Reshaping an antibody against a bacterial thioredoxin-like protein

A tryptophan on a helix of the target offers an antibody a broad aromatic face, with a leucine, an aspartate and a loop bearing two methionines nearby. The target is a bacterial thioredoxin-like fold domain-containing protein, possibly a single domain of it, and the binder is an antibody Fv. All structures and binding effects here are predicted, and none is measured.

Target sequence: MLTVRILGPGCVSCNRLHKTLIDILDELGLAADVENIHDLDEIWRHGVMMTPALVINGETKSAGRLPTPAQIKEWLQTAAAQSSG

Starting antibody: VH: DVQLQESGPSLVKPSQTLSLTCSVTGDSITSGSWSWIRKFPGNRLEYMGYVNVDGYTYYNPSLKSRISITRDTSKNQYYLDLNSVTTEDTATYYCANLNKDYWGQGTLVTVSA VL: DIVLTQSPATLSVTPGNSVSLSCRASQSVSSFLHWYQQKSHESPRLLIKFASRSVSGIPSRFSGSGSGTDFTLSINSVETEDFGMYFCQQGAFDHVTFGGGTKLEIK

Structure prediction before any mutation:
Amino acid sequence: MLTVRILGPGCVSCNRLHKTLIDILDELGLAADVENIHDLDEIWRHGVMMTPALVINGETKSAGRLPTPAQIKEWLQTAAAQSSG
Amino acid sequence: DVQLQESGPSLVKPSQTLSLTCSVTGDSITSGSWSWIRKFPGNRLEYMGYVNVDGYTYYNPSLKSRISITRDTSKNQYYLDLNSVTTEDTATYYCANLNKDYWGQGTLVTVSA
Amino acid sequence: DIVLTQSPATLSVTPGNSVSLSCRASQSVSSFLHWYQQKSHESPRLLIKFASRSVSGIPSRFSGSGSGTDFTLSINSVETEDFGMYFCQQGAFDHVTFGGGTKLEIK
Repeated sequence: MLTVRILGPGCVSCNRLHKTLIDILDELGLAADVENIHDLDEIWRHGVMMTPALVINGETKSAGRLPTPAQIKEWLQTAAAQSSG
Repeated sequence: DVQLQESGPSLVKPSQTLSLTCSVTGDSITSGSWSWIRKFPGNRLEYMGYVNVDGYTYYNPSLKSRISITRDTSKNQYYLDLNSVTTEDTATYYCANLNKDYWGQGTLVTVSA
Repeated sequence: DIVLTQSPATLSVTPGNSVSLSCRASQSVSSFLHWYQQKSHESPRLLIKFASRSVSGIPSRFSGSGSGTDFTLSINSVETEDFGMYFCQQGAFDHVTFGGGTKLEIK
């Protein structure tokens, strides 16, 4: 199962990223464990310098800039293929 | 105790590549974000960029693809390459992990003909 | 780029007095604003994280406040070891940037 974490203070950008992720997961028919991480000390300890940060299966894919839907789709498809392989 | 130590040339000619090494002891660079920061004459600090656990990098746009930050986890080192330097790149260069408040002592690099 | 403007550029104070240092962001950084001190011949050190959170080992006379665009570092009863440079730093959206610094010096 894919794990997806969104690190950030729960701002508009964080919520937009979350909605985009859910829409893409539905499009691809993928199941994932999606969680928003808002605790500032936890975000700081993860080494995140900028938010929102997107982490897929423990790998940080972006930080500070909202990735495009195309980038997110590619990352999710790659992660799903690695998990099934 | 964690120590970060910058090493490399103290003098670089204009148009050359400035290359620095950060050697990390007491902690592993396989986790967290590992940064380069420089301080210009006049005490202005500039964040240059970082590399993290999966090799993801972030670079200050002002450096316009002149910058490359890489790492070698087997040596527990990470590196700065700054291409096409000018005298305006004269600064004290620090390696750092800002989240853990780790800083090297800094190394002055002078760009001069 | 998010620009951090620190004021004043230089602050002269007699030890024992209290001071406030200002950092203003060109756009909101939420609470992702941190304060650093750099004394002569030393590397920077973290004083306050996330605008107002204390850092272990930092004297309680240092405190921070603010959110969004306007931030303040307060030093109650300045001591002689506090003289040096103070920088704010943000990492909310685009990339990490530092303010221009405030030099705290003896009056």

Numbering is sequential along each chain, with no antibody scheme applied. At the start, light-chain Phe50 and His34 lie against target Trp44, and light-chain Arg53 pairs with target Asp41. The CDR-L3 loop follows target Met49, Met50 and Thr51, while CDR-H2 faces a strand around target Lys61. Each mutant is made from the running best and compared with it.

After light-chain Phe50Arg and Asp94Pro, the predicted affinity is far lower. Phe50 in CDR-L2 covers target Leu40 and Trp44, whereas Asp94 in CDR-L3 only grazes the target. The mutant cannot be placed reliably, so its contacts are unknown. A charge may suit the nonpolar patch poorly, or proline may distort CDR-L3.

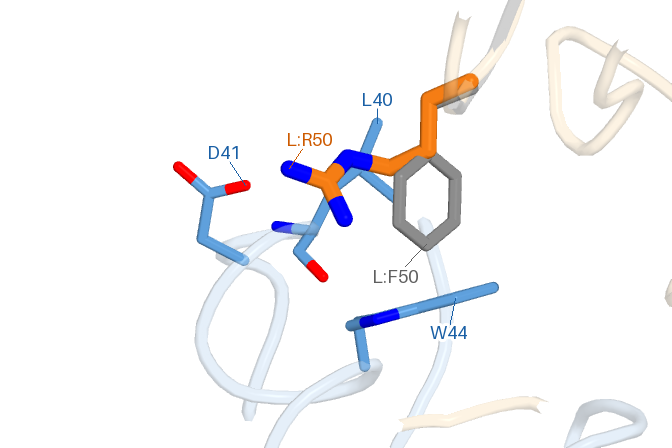
Light-chain Phe50Arg, with the old side chain gray, the new one orange, and target Leu40, Asp41 and Trp44 blue. The close-ups each come from a single predicted structure, whose polar contacts are dashed; the text goes by what most predictions agree on, which may be fewer bonds.

Set against the running best, heavy-chain Tyr58Glu with light-chain Ser30Thr and Asp94Gly has the advantage in predicted binding. In CDR-H2, Tyr58 rests on target Met50, while its glutamate replacement forms a salt bridge with target Arg65. Both light-chain positions make only marginal contact before and after, though light-chain Phe93 now meets target Pro9. The charge pair is a plausible cause, but it is not tested alone. All three substitutions are carried forward.

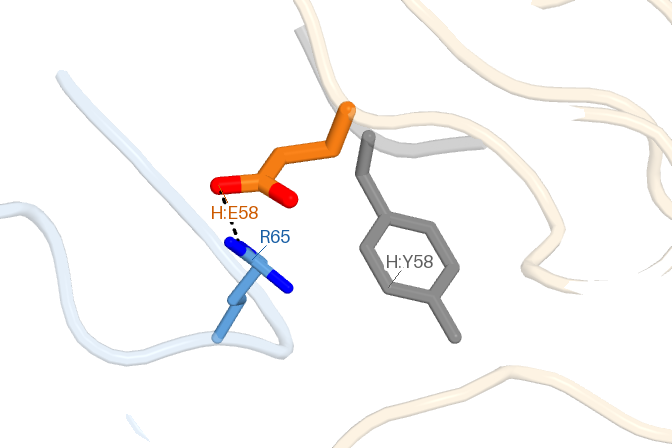
Heavy-chain Tyr58Glu beside target Arg65.

With heavy-chain Asn99Leu and light-chain Ser31Asp and Phe32Glu in place, predicted binding falls steeply. Asn99 in CDR-H3 touches target Gly47. In CDR-L1, Ser31 skims target Leu40, and Phe32 sits among target Pro9, Leu40, Ile43 and Thr51. No dependable complex emerges, perhaps because carboxylates are costly to strip of water beside this largely nonpolar surface.

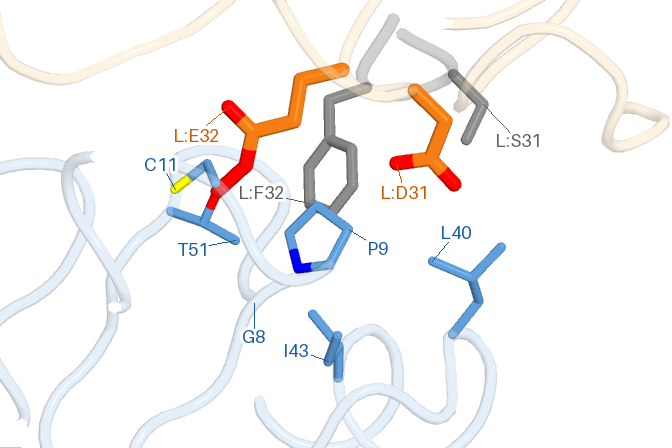
Light-chain Phe32Glu and Ser31Asp near target Pro9, Leu40, Ile43 and Thr51.

Between the running best and a mutant with heavy-chain Tyr56Lys and light-chain Phe32Tyr, the better predicted binder is the running best. Tyr56 in CDR-H2 lies against target Ser62 and Trp75, whereas lysine hardly reaches target Glu59 and Thr60 and forms no salt bridge. The light-chain tyrosine keeps the phenylalanine's partners except target Pro9. Lost packing at either position could be responsible.

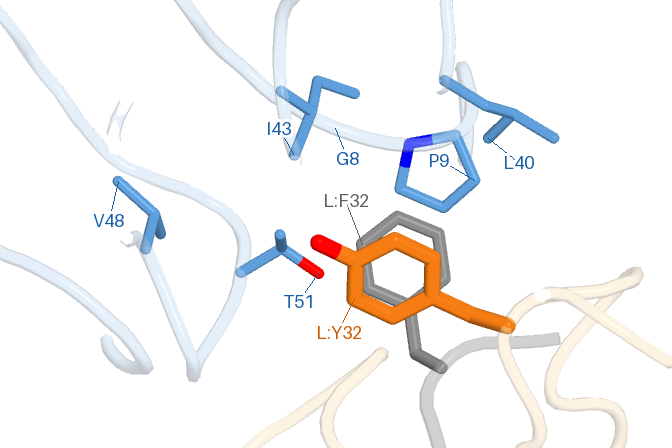
Light-chain Phe32Tyr with target Pro9, Leu40, Ile43 and Thr51.

After heavy-chain Asp54Trp and Glu58Asp and light-chain Gly91His, the computed affinity is lower. In CDR-H2, the tryptophan trades a salt bridge with target Lys61 for contact with target Gly58 and Glu59, and the shorter Asp58 still pairs with target Arg65. In CDR-L3, Gly91 hydrogen-bonds to target Thr51 backbone to backbone. Histidine bonds to that residue differently and adds contacts with target Val48 and Met49, which may not repay the lost pairings.

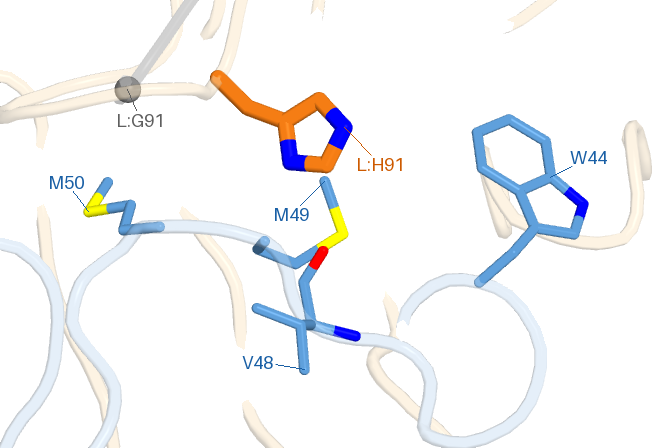
Light-chain Gly91His with target Trp44, Val48, Met49 and Met50.

Comparing light-chain Ser31Thr, Phe32Asp and Val96Leu with the running best gives the running best a large predicted advantage. The mutant has no trustworthy placement. Two substitutions are chemically mild, at the peripheral Ser31 of CDR-L1 and at Val96 of CDR-L3, which touches target Met50. Suspicion falls on again swapping the light-chain Phe32 ring for an acid, though the others may contribute.

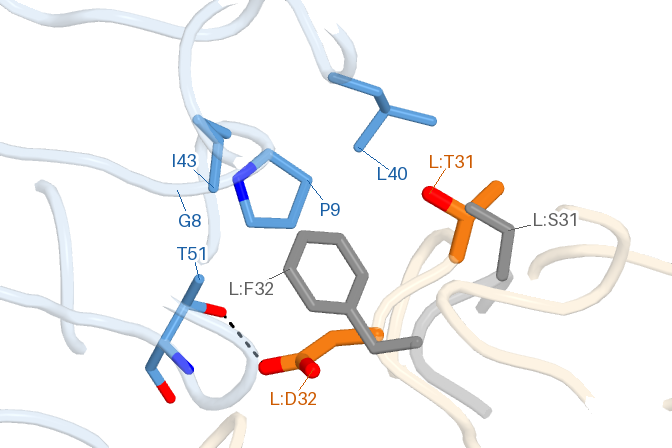
Light-chain Phe32Asp and Ser31Thr near target Pro9, Leu40, Ile43 and Thr51.

With light-chain Phe32Trp and Gly91Asn in place, modelled binding falls. The larger ring keeps target Leu40, Ile43 and Thr51 but loses Pro9. The asparagine bonds to the backbone of target Met49, replacing glycine's backbone pairing with target Thr51. Farther off, heavy-chain Glu58 loses its salt bridge, which suggests that the added bulk shifts how the whole antibody sits.

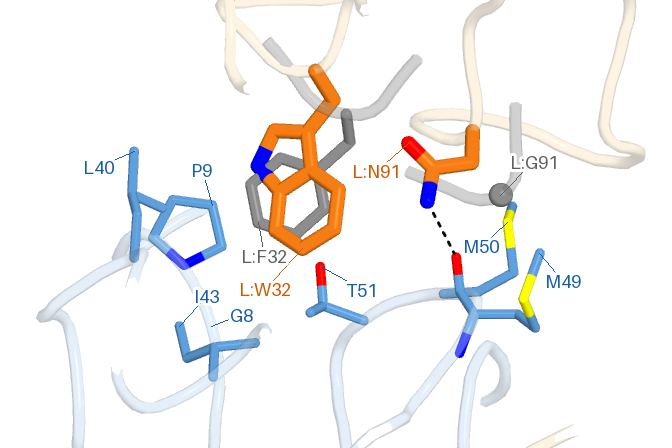
Light-chain Phe32Trp and Gly91Asn with target Pro9, Leu40, Met49 and Thr51.

Of the running best and the heavy-chain Asp54Trp and Tyr56His mutant, the better predicted binder is the mutant. Tryptophan gives up the salt bridge to target Lys61, but lies on target Gly58 and Glu59 and hydrogen-bonds to that glycine's backbone. Histidine contacts target Thr60 and Lys61 instead of Ser62 and Trp75, and heavy-chain Glu58 gains a bond to the backbone of target Ala63. Flat rings with polar nitrogens may suit this strand. Both substitutions are kept. Since Asp54Trp also appears in an earlier, weaker mutant, its companions evidently matter.

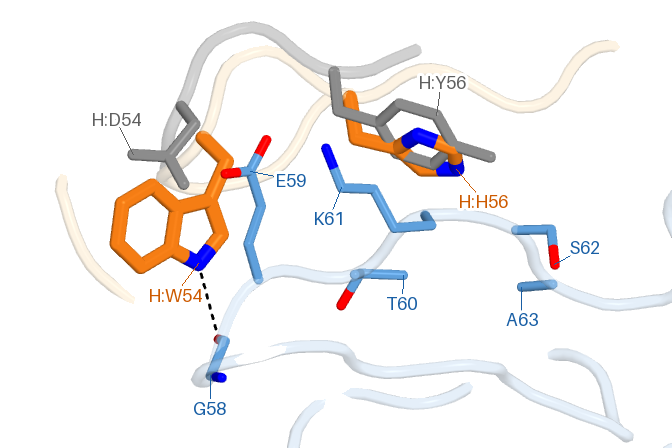
Heavy-chain Tyr56His and Asp54Trp along target Gly58, Glu59, Thr60 and Lys61.

After light-chain Ala92Leu, Phe93Trp and Gly94Ala, the expected affinity is much lower. In CDR-L3, leucine still bonds to target Thr51 and adds contact with Pro9, tryptophan exchanges target Pro52 for Cys11, and the new alanine stays marginal. Meanwhile, heavy-chain Tyr50 and His56 lose target Met50 and Lys61, respectively. A bulkier loop may unseat the heavy chain, but the contacts do not explain so large a drop.

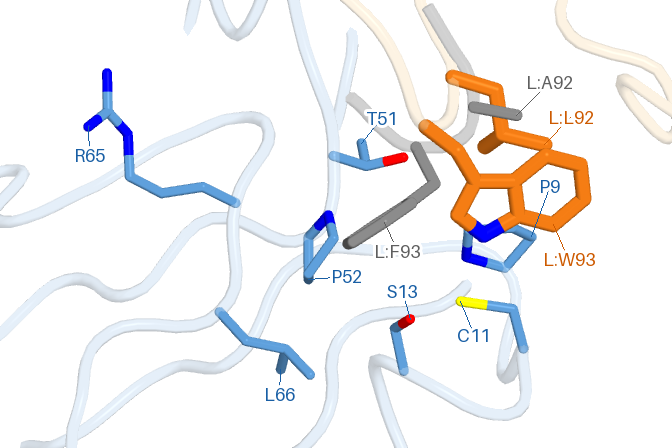
Light-chain Phe93Trp and Ala92Leu near target Pro9, Cys11, Ser13 and Thr51.

When heavy-chain Ser33Gln with light-chain Arg53Leu and Gly91Trp meets the running best, the predicted advantage goes to the running best by a wide margin. In CDR-H1, glutamine moves serine's hydrogen bond from the backbone of target Gly47 to that of Met49. In CDR-L2, leucine forfeits the salt bridge with target Asp41. Tryptophan spreads over target Ile43, Trp44 and the methionine loop, while heavy-chain Asn99 loses its hold on target Trp44. The big ring may gain its contacts by displacing its neighbours.

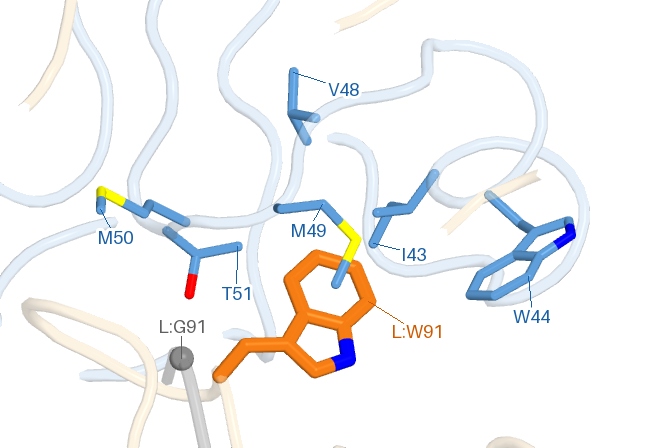
Light-chain Gly91Trp with target Ile43, Trp44, Met49, Met50 and Thr51.

With heavy-chain Ser33Arg and light-chain Phe50Trp and Gly91Asp in place, predicted binding drops sharply. The serine and glycine bond to the target backbone at Gly47 and Thr51, and the phenylalanine covers target Leu40 and Trp44. The mutant's position is too uncertain to read contacts from. Every substitution adds bulk and two add charge, so crowding or buried charge is plausible.

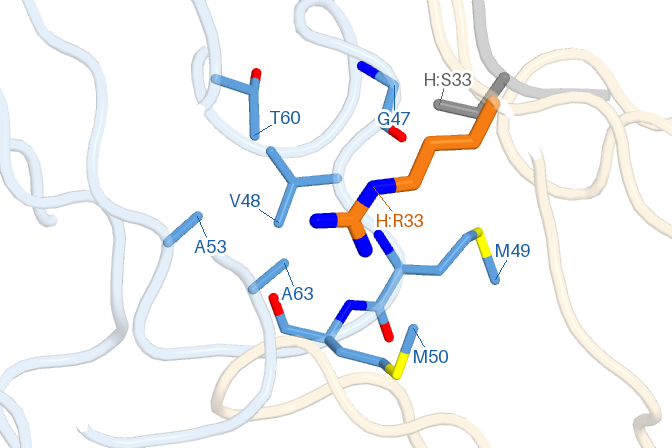
Heavy-chain Ser33Arg near target Gly47, Val48, Met49 and Met50.

Between the running best and a mutant with heavy-chain Asn99Ile and light-chain Phe32Tyr and His34Asn, the stronger predicted binder is the mutant. Isoleucine drops asparagine's hydrogen bonds to target Trp44 but keeps the packing and extends it to target Met49, a good match for a nonpolar side chain. Tyrosine moves from target Ile43 and Thr51 to Leu40, Trp44 and Met49, hydrogen-bonding to the tryptophan and to the methionine's backbone. The smaller Asn34 in CDR-L1 still touches target Trp44, and light-chain Lys49 gains a salt bridge with target Asp41. Light-chain Phe32Tyr makes neither hydrogen bond in its earlier appearance, so its new neighbours may let it settle differently. All three substitutions are carried forward.

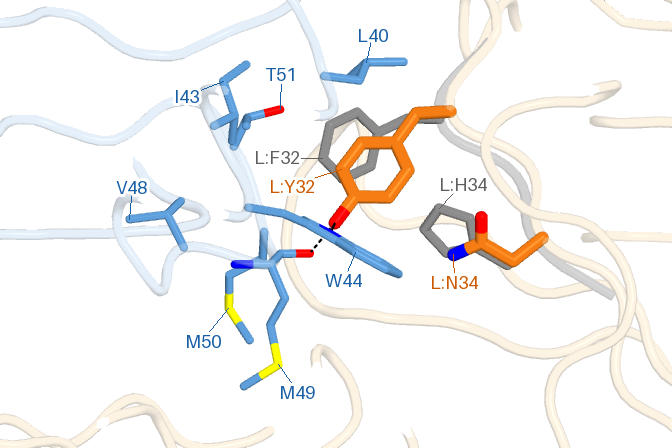
Light-chain Phe32Tyr and His34Asn with target Leu40, Trp44 and Met49.

After heavy-chain Leu98Phe and light-chain Asn34Ile and Gly91Asn, the computed affinity is far lower. The CDR-H3 phenylalanine keeps target Met49 and adds Trp44, and the isoleucine adds target Leu40. However, the new asparagine again loses glycine's backbone-to-backbone bond with target Thr51, and heavy-chain Ser33 loses its bond to target Gly47. Overfilling is possible, though the contacts only partly account for the size of the loss.

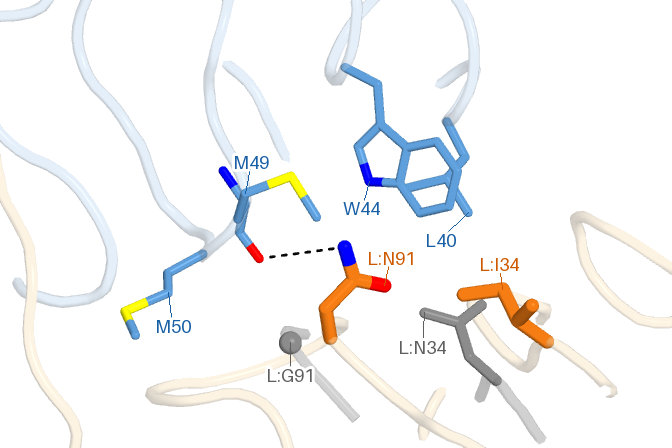
Light-chain Gly91Asn and Asn34Ile with target Leu40, Trp44, Met49 and Met50.

Weighed against the running best, heavy-chain Tyr50His and Trp54Gln with light-chain Phe50Tyr is at a large predicted disadvantage. The two CDR-H2 rings being replaced cover the target methionines and target Gly58 and Glu59, while light-chain Phe50 lies on target Leu40, Asp41 and Trp44. No convincing bound arrangement is found. Smaller polar residues may surrender packing, and the added hydroxyl may fit poorly against the helix.

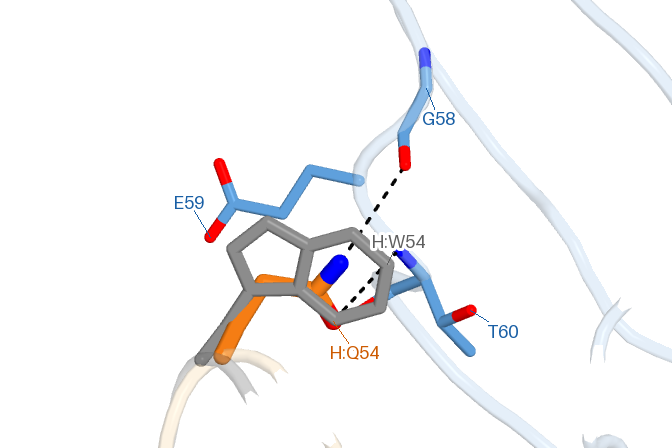
Heavy-chain Trp54Gln beside target Gly58, Glu59 and Thr60.

With heavy-chain Ile99Val and light-chain Tyr32Asp and Gly91Tyr in place, modelled binding falls a long way. Valine shortens a side chain that touches target Trp44, Gly47 and Met49. Aspartate removes the ring and hydroxyl serving the same patch, and tyrosine adds bulk where glycine meets target Thr51. Any of these could hurt, and there is no reliable complex to tell them apart.

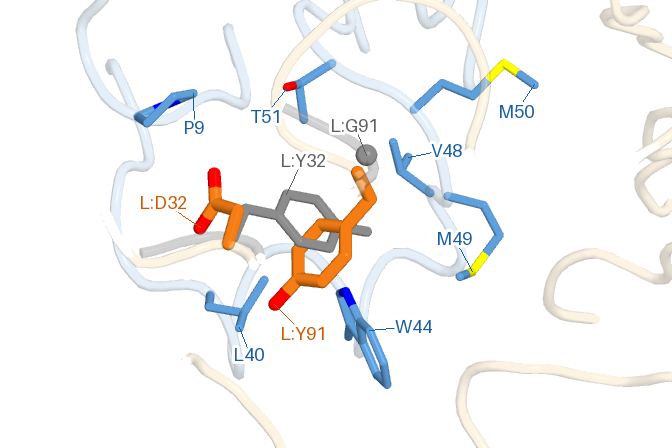
Light-chain Tyr32Asp and Gly91Tyr near target Leu40, Trp44, Met49 and Thr51.

The best design overall carries heavy-chain Asp54Trp, Tyr56His, Tyr58Glu and Asn99Ile with light-chain Ser30Thr, Phe32Tyr, His34Asn and Asp94Gly. It is predicted to bind far better than the starting antibody, and its interface is modelled with confidence.

Final antibody: VH: DVQLQESGPSLVKPSQTLSLTCSVTGDSITSGSWSWIRKFPGNRLEYMGYVNVWGHTEYNPSLKSRISITRDTSKNQYYLDLNSVTTEDTATYYCANLIKDYWGQGTLVTVSA VL: DIVLTQSPATLSVTPGNSVSLSCRASQSVTSYLNWYQQKSHESPRLLIKFASRSVSGIPSRFSGSGSGTDFTLSINSVETEDFGMYFCQQGAFGHVTFGGGTKLEIK

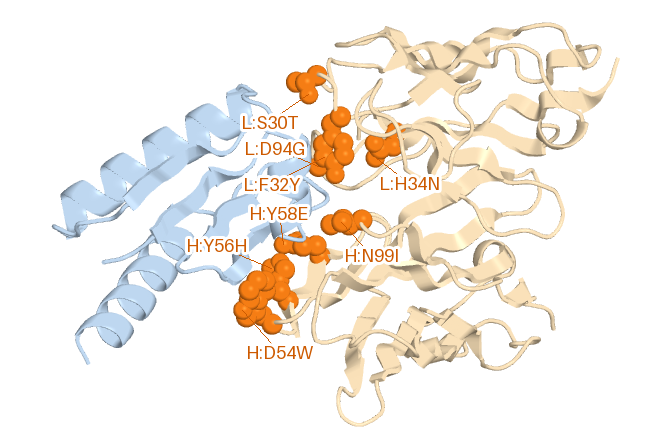
The final complex, with the target pale blue, the antibody pale orange and the side chains that differ from the start as orange spheres.

The predictions favor a close, mostly nonpolar cover over target Leu40, Trp44, Met49 and Met50. It comes from aromatic light-chain Tyr32 and Phe50 and heavy-chain Tyr50, aliphatic heavy-chain Leu98 and Ile99, and a compact light-chain Asn34. Around it they favor matched charges, with heavy-chain Glu58 facing target Arg65, light-chain Lys49 facing target Asp41, and light-chain Arg53 facing target Asp39 and Asp41. The rings of heavy-chain Trp54 and His56 together suit the stretch from target Gly58 to Lys61.

Where the antibody meets the backbone of the methionine loop, the predictions favor small residues, namely light-chain Gly91 and heavy-chain Ser33. Every mutant that enlarges either has weaker predicted binding, even when it adds contacts. Acids at light-chain position 32, replacements for light-chain Phe50 and a bulkier CDR-L3 are also disfavored. Because the substitutions always come in groups, each of these preferences is an inference from combinations.